# A nanobody against a ribonuclease P protein

A protein surface that mixes charged and nonpolar side chains sets a binder two tasks: to cover the nonpolar groups, and to compensate the charged ones for any water they lose. The target here, the ribonuclease P protein component of Candidatus Borkfalkia, is rich in lysine and arginine and poses both.

Target sequence, possibly one domain of the protein: MYTRLKKNNEFQRLFTRGKKCFSPALIILYMPSDRMRLGVCVSKKHGKSVRRNRIKRLLREAFRRECPLFPRGYSVILIPKQAEEYSLSAFEKSLHSAMTREGLLK

Starting nanobody: QVKLEESGGGLVQAGGSLRLSCAASGRTSDLILAGWFRQTPGKERELVAAIDWDDGSTHYADSVKGRFTISRDNAKSTVYLQMNSLKPEDTAVYYCAALDASLVRAYWGPGTQVTVSS

This is the structural model for those sequences.
Amino acid sequence: MYTRLKKNNEFQRLFTRGKKCFSPALIILYMPSDRMRLGVCVSKKHGKSVRRNRIKRLLREAFRRECPLFPRGYSVILIPKQAEEYSLSAFEKSLHSAMTREGLLK
Amino acid sequence: QVKLEESGGGLVQAGGSLRLSCAASGRTSDLILAGWFRQTPGKERELVAAIDWDDGSTHYADSVKGRFTISRDNAKSTVYLQMNSLKPEDTAVYYCAALDASLVRAYWGPGTQVTVSS
């Protein structure tokens, strides 16, 4: 339902001019787009390679579940807040809460 | 909280090579993406190459594919741009950029001039 966000000028514009939303488990950047695109970003503070890869998989699955609820195409970057544990349900709830607050749900 | 400093720019003949370095200092643990942009007078700044700080995946502008290589040294918090087969149209000010996840902030270096003579 979504494609991968390429690291190009659109990515830069999202970081500098996109809307920012903070939620309990996530920082969410978004802007209107012609289709749903997702970038997931983690840093060294989130752990070692295996743990970072697991976090990325959880973020992608959470977005995949919420993606149909968007009323139009958006380019979205998800950045997890630092935590001791990461779970699909926490990411999904945080994403849904942010989407509701920003008026992004159908 | 992050400072970027470019080096390696200069004058080179067409067909030559240069290697740009971008050293990041300060709170670098939150960096998620780094890259190189370039700008010529009267034109918008364009992305040249980017690298994901986590998995090392890269992206290149079509105009530099096969000639430029971006890389990183995570231990030194440094990003490199190896520029081979340089052309006069590569002449520009090259800027290093890095994105910080915690404050959703982009940091830019002061830029380094690259001039390719025919």

Residues are numbered sequentially along each chain, without an antibody numbering scheme. Every swap is in the nanobody, and each trial is built on and compared with the best design so far. All structures and outcomes are computed, and no affinity has been measured. The starting design has no reliably modelled binding position.

## Trial 1

Leu99Gly, in CDR3, is a predicted loss. Glycine removes a nonpolar side chain and loosens the backbone, but neither version docks convincingly, so no contact can explain the difference. The starting design is kept.

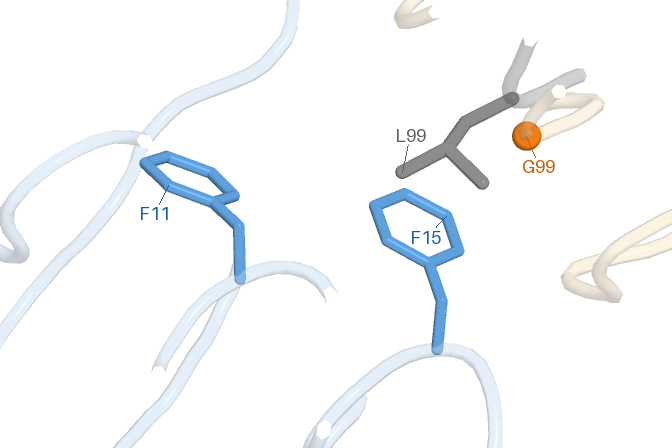
Leu99Gly near target Phe11 and Phe15, with the old side chain gray, the new one orange and target residues blue. Dashes in these pictures mark polar contacts in a single prediction; the text counts only contacts that most of the models share.

## Trial 2

Ala106Thr, also in CDR3, brings a large predicted gain and is carried forward. A defined complex now emerges, in which Thr106 packs against target Phe15 and hydrogen-bonds to its backbone. Threonine offers both a methyl group and a hydroxyl, which plausibly suits an aromatic ring with an accessible peptide group beside it.

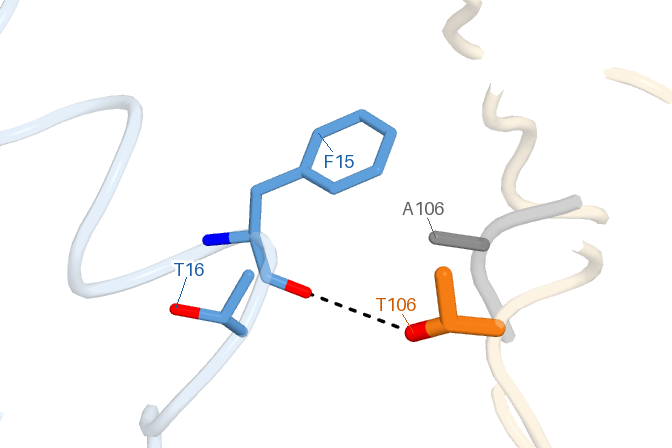
Ala106Thr with target Phe15 and Thr16.

## Trial 3

Leu99Gly/Leu103Arg is predicted to weaken binding greatly, and no reliable pose survives. Before these CDR3 swaps, Leu99 rests on target Phe15, while Leu103 covers target Ile27, Leu29 and Ile79 and makes a backbone hydrogen bond to target Lys20. Removing one leucine and putting a charge on that nonpolar strand surface could each be costly, but their effects cannot be separated.

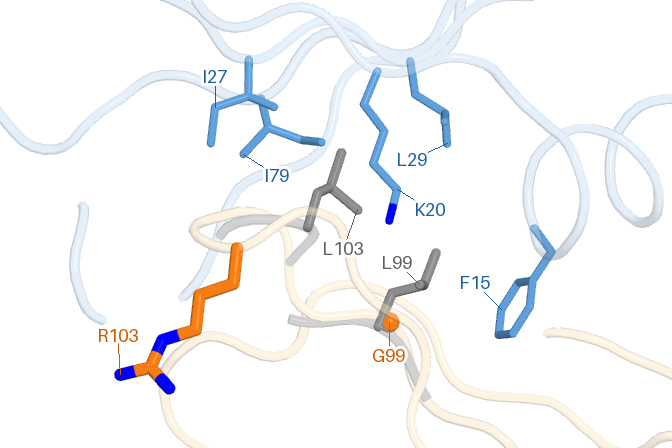
Leu99Gly/Leu103Arg overlaid on the earlier pose, with target Phe15, Lys20, Ile27, Leu29 and Ile79.

## Trial 4

With Leu99Arg, predicted affinity is much lower. Leucine's contact with target Phe15 gives way to an uncertain pose. In this arrangement of the complex, a long cationic side chain appears to be a poor substitute, and the Thr106 design remains the best so far.

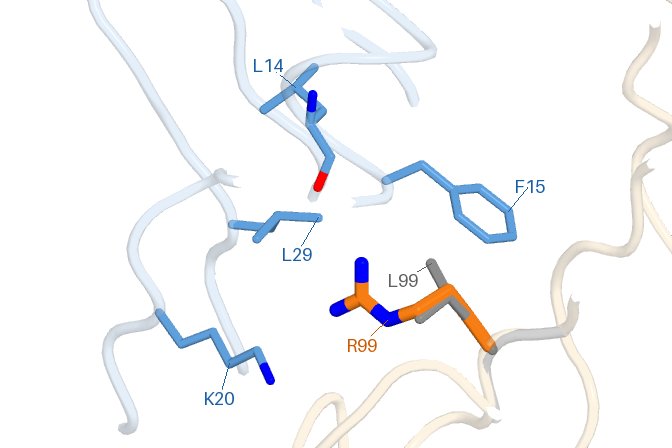
Leu99Arg overlaid on the earlier pose, with target Leu14, Phe15, Lys20 and Leu29.

## Trial 5

Ser29Asp/Leu99Arg is computed to be highly favorable and becomes the best design so far. In CDR1, Ser29 makes one backbone-to-backbone hydrogen bond, with target Lys44. Asp29 keeps it, adds backbone hydrogen bonds with target Ser43 and Lys45, and packs against Lys45. Arg99 lies on target Phe15, as leucine did, and also hydrogen-bonds to target Gln12.

The interface shifts more widely. Binder Ile32 reaches Phe15, and binder Leu33 and Asp52 meet target Lys7, while binder Phe37, Leu47 and His59 give up earlier contacts. Since Leu99Arg alone is a predicted loss, Asp29 makes the difference here, perhaps by favoring a pose that accommodates arginine. Ser29Asp is not tested alone.

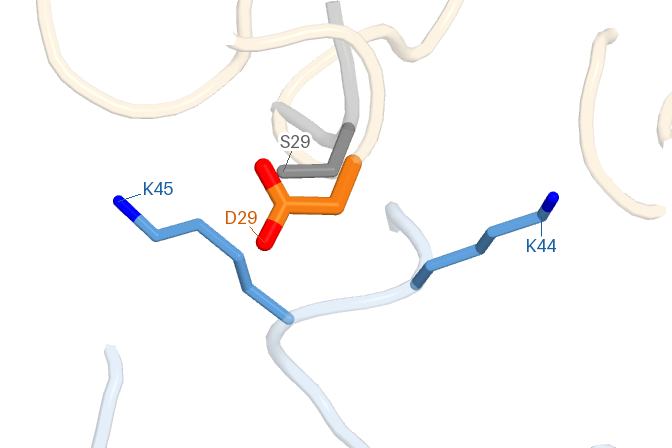
Ser29Asp with target Lys44 and Lys45.

## Trial 6

Ser57Phe/Arg99Gly gives a large predicted loss. In CDR2, Phe57 leans on target Arg4 but cannot make serine's hydrogen bond to target Lys7. Gly99 loses the bond to target Gln12 and only grazes target Phe15. Two polar links disappear together, so neither swap can be singled out.

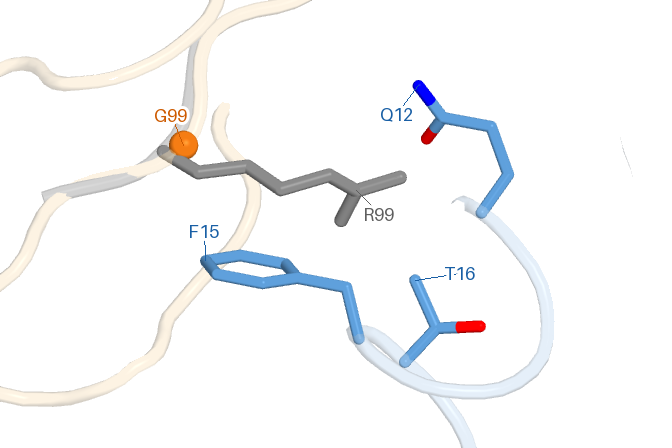
Arg99Gly with target Gln12, Phe15 and Thr16.

## Trial 7

The Asp29Asn/Asp30Arg variant is far less likely to bind, by the model. Both CDR1 aspartates pack against target Lys45 beforehand, and afterward the complex is undefined. Exchanging two negative charges for a neutral and a positive group probably removes attraction and adds repulsion beside target Lys44 and Lys45.

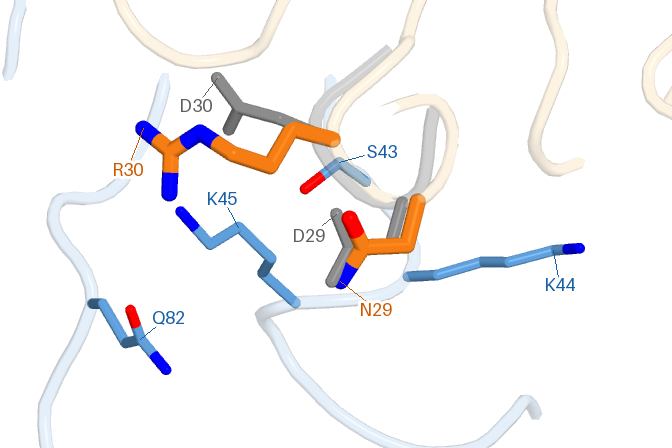
Asp29Asn/Asp30Arg overlaid on the earlier pose, with target Ser43, Lys44 and Lys45.

## Trial 8

Ala50Thr/Asp52Tyr, in CDR2, is computed to be strongly unfavorable and leaves no dependable pose. Ala50 only brushes target Lys7 and Gln12, whereas Asp52 packs against Lys7 and forms a salt bridge with it. Losing that ion pair is a plausible cause, though the added bulk at either position may also matter.

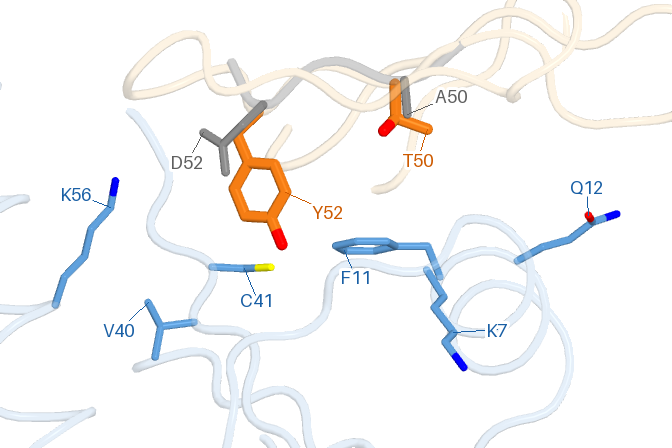
Ala50Thr/Asp52Tyr with target Lys7, Phe11 and Gln12.

## Trial 9

Arg99Leu/Val104Leu lowers predicted affinity sharply. Leu99 packs on target Leu14 and Phe15 but lacks arginine's hydrogen bond to target Gln12. In the same loop, Val104 touches target Phe15, Lys20, Ile27, Leu29 and Ile79, and the longer Leu104 keeps all but Phe15. Binder Ile32 also loses Phe15. The fit around this ring seems to depend on shape as well as hydrophobicity.

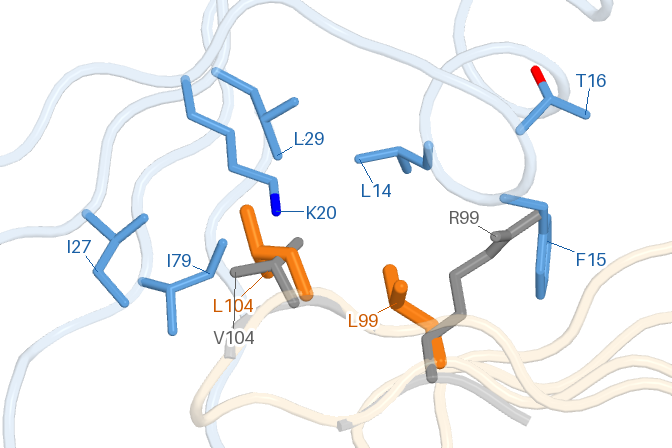
Arg99Leu/Val104Leu with target Leu14, Phe15, Lys20, Ile27, Leu29 and Ile79.

## Trial 10

Arg105Thr, in CDR3, is a large predicted loss. Neither side chain holds a steady contact with the target, so local chemistry does not explain it. Elsewhere, binder His59 gains target Phe11 and Arg99 bonds to the backbone of target Phe15, but binder Leu33 and Asp52 lose target Lys7, salt bridge included. The cost may lie in this indirect rearrangement.

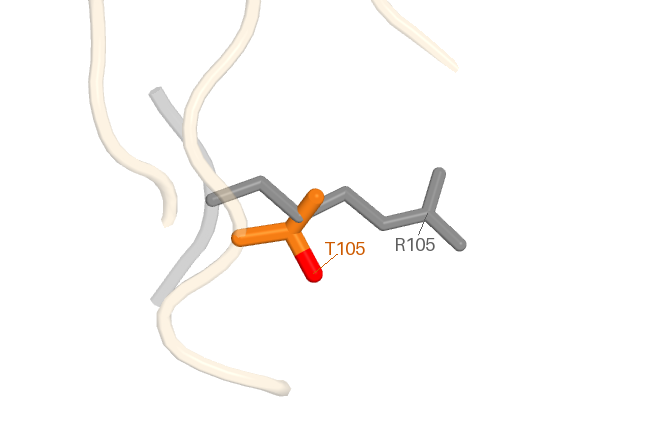
Arg105Thr, with no target residue close enough to be drawn.

## Trial 11

Asp52Trp/Asp54Trp is predicted to weaken binding severely, and the model no longer settles on a pose. Asp52 pairs with target Lys7, while its CDR2 neighbor Asp54 packs on target Val42 and Arg52 and forms salt bridges with Arg52 and Lys56. Tryptophan can stack against cations, but two bulky indoles apparently cannot replace these compact carboxylates.

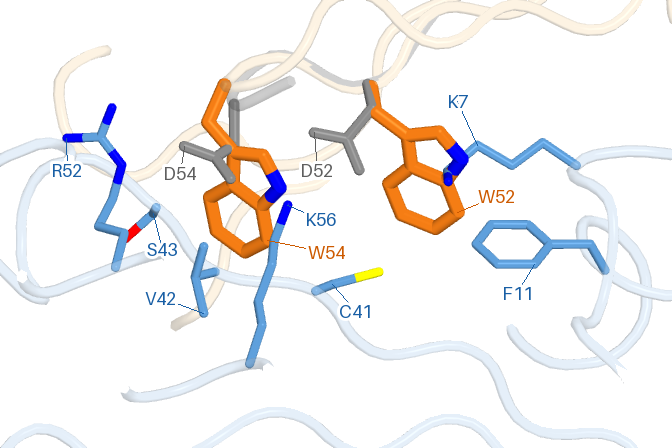
Asp52Trp/Asp54Trp overlaid on the earlier pose, with target Lys7, Val42, Arg52 and Lys56.

## Trial 12

With Ser57Asp, predicted affinity is lower. Serine's hydrogen bond to target Lys7 disappears, and the aspartate finds no lasting partner. A negative charge near basic residues evidently does not guarantee a salt bridge, and the design from trial 5 stays in place.

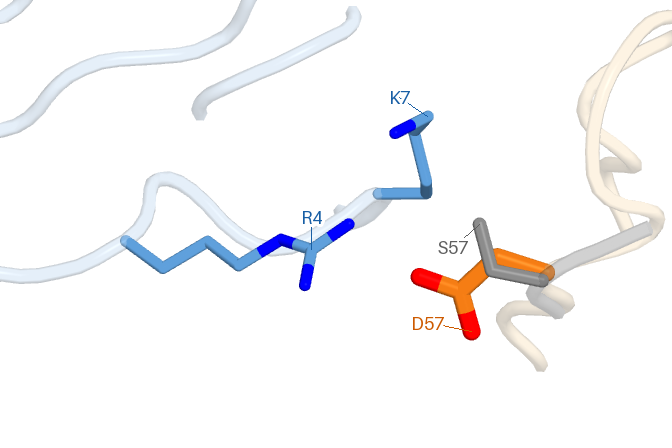
Ser57Asp with target Arg4 and Lys7.

## Trial 13

Leu31Glu/Ser102Glu is computed to be very unfavorable, with no trustworthy pose. Leu31 in CDR1 lightly touches target Val42 and Ser43, and Ser102 in CDR3 lightly touches target Ile27 and Lys45. Such faint contacts explain little, although carboxylates beside nonpolar groups may shed water without enough compensation.

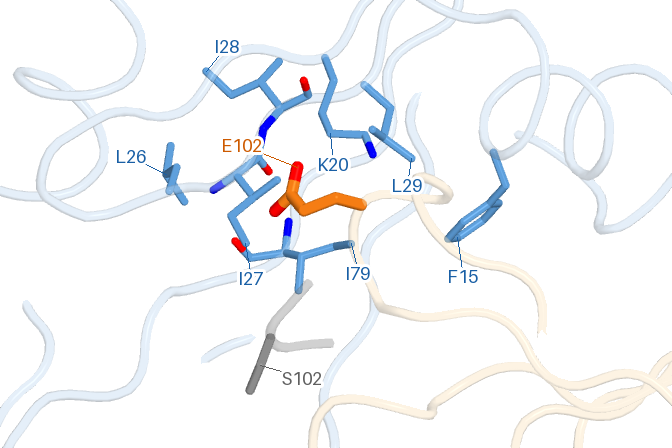
Ser102Glu overlaid on the earlier pose, with target Phe15, Lys20, Ile27, Leu29 and Ile79.

## Trial 14

Ile32Val, in CDR1, produces a large predicted loss. Isoleucine spans target Phe15, Cys41, Val42, Ser43 and Ile79, while valine, one carbon smaller, reaches only Cys41 and Ser43. Binder Val104 also loses Ile79, and binder Ser57 its bond to target Lys7. This single swap suggests that isoleucine's full reach helps seat the surrounding interface.

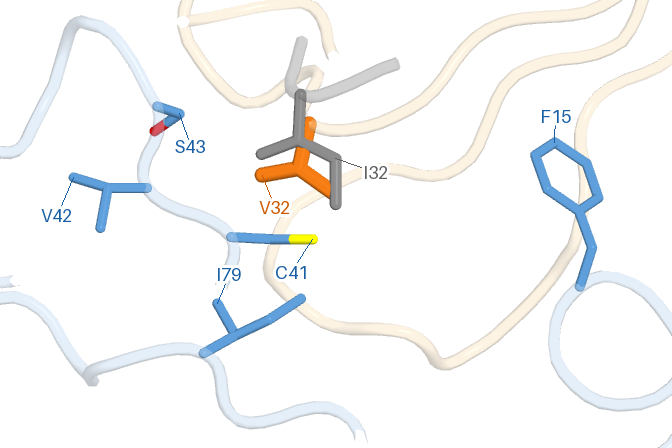
Ile32Val with target Phe15, Cys41, Val42, Ser43 and Ile79.

## Trial 15

Ile32Ser/Asp54Glu makes the design much less likely to bind, by the model, and its placement becomes uncertain. Serine is smaller than valine and polar, so it probably fills the space of Ile32 poorly. Glutamate keeps the charge that pairs Asp54 with target Arg52 and Lys56 but extends it farther, with an effect that is not isolated here.

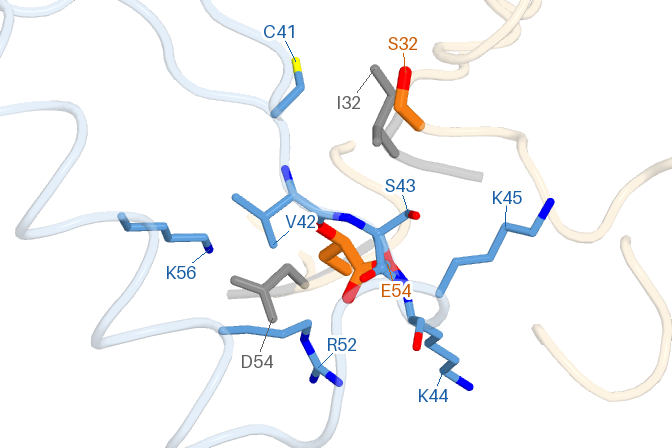
Ile32Ser/Asp54Glu with target Cys41, Val42, Ser43, Arg52 and Lys56.

## Trial 16

Arg99Tyr/Ser102Gln is predicted to weaken binding substantially. Tyr99 packs on target Gln12 and Phe15 without arginine's hydrogen bond. Gln102 gains a hydrogen bond to target Lys45, which serine only skims, but binder Ile32, Leu47 and Ser57 lose their respective contacts with target Ile79, Gln12 and Lys7. The new bond apparently cannot offset these losses.

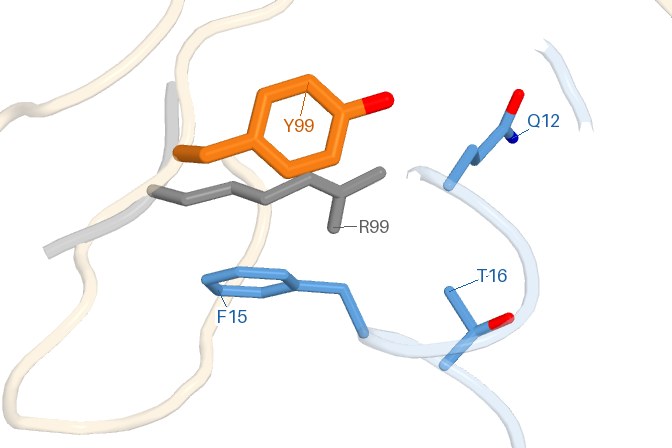
Arg99Tyr with target Gln12, Phe15 and Thr16.

## Trial 17

Ser57Asp/Arg105Thr is a predicted gain and is carried forward, although each swap alone is computed to be unfavorable. Where serine hydrogen-bonds to target Lys7, Asp57 now forms salt bridges with both Arg4 and Lys7 of the target. Framework Phe37 also comes to rest on target Gln12. Thr105 still makes no steady contact, so its role is probably indirect, perhaps through loop shape or reduced positive charge.

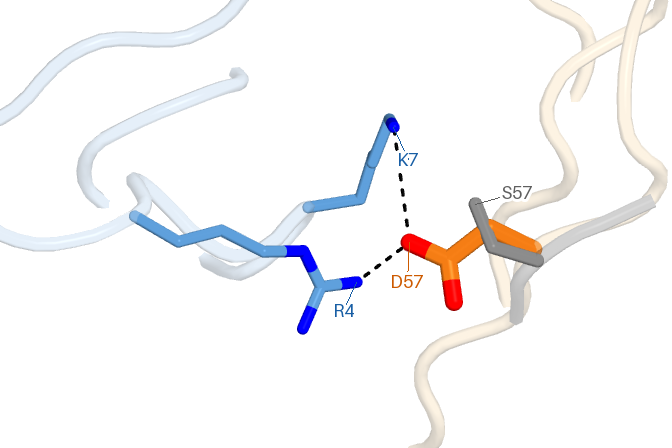
Ser57Asp with target Arg4 and Lys7.

## The final design

The best design overall comes from trial 17 and carries Ser29Asp/Ser57Asp/Leu99Arg/Arg105Thr/Ala106Thr. Its interface is modelled with confidence, and its predicted affinity is far higher than that of the start.

Final sequence: QVKLEESGGGLVQAGGSLRLSCAASGRTDDLILAGWFRQTPGKERELVAAIDWDDGDTHYADSVKGRFTISRDNAKSTVYLQMNSLKPEDTAVYYCAARDASLVTTYWGPGTQVTVSS

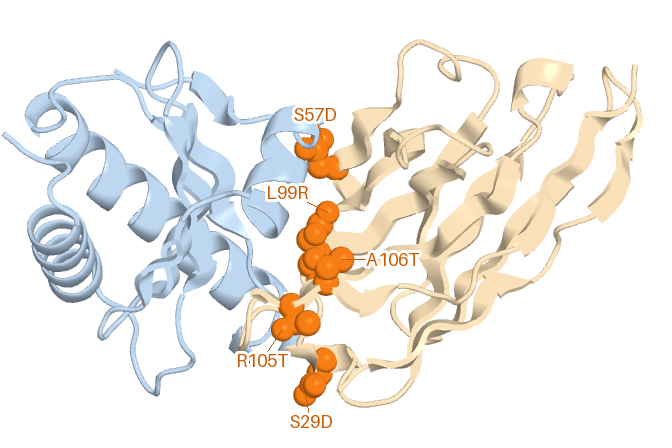
The final complex, with the target pale blue, the binder pale orange and side chains that differ from the start as orange spheres.

## What this target wants

The predictions favor a closely fitted nonpolar center. Binder Ile32 and Val104 share target Phe15, and Val104 extends over target Ile27, Leu29 and Ile79. Arg99 covers Phe15 while hydrogen-bonding to target Gln12, provided Asp29 accompanies it. Thr106 helps establish the first pose, though it is not among the final contacts.

Around this center, the model favors short acidic side chains facing particular cations. Binder Asp52 pairs with target Lys7, Asp54 with Arg52 and Lys56, and Asp55 with Lys56. Asp57 pairs with target Arg4 and Lys7 when Thr105 is present. Binder Asp29 and Asp30 lie against target Lys45, with Asp29 bonded along the backbone from Ser43 to Lys45.

The predictions argue against shortening binder Ile32. They also disfavor, from paired swaps only, aromatics in place of the CDR2 aspartates, a more positive charge at positions 29 and 30, glutamates at 31 and 102, and replacing Arg99 once it is seated. Charge appears to help only where geometry gives it a partner, and a swap computed to be unfavorable alone can be favorable in combination.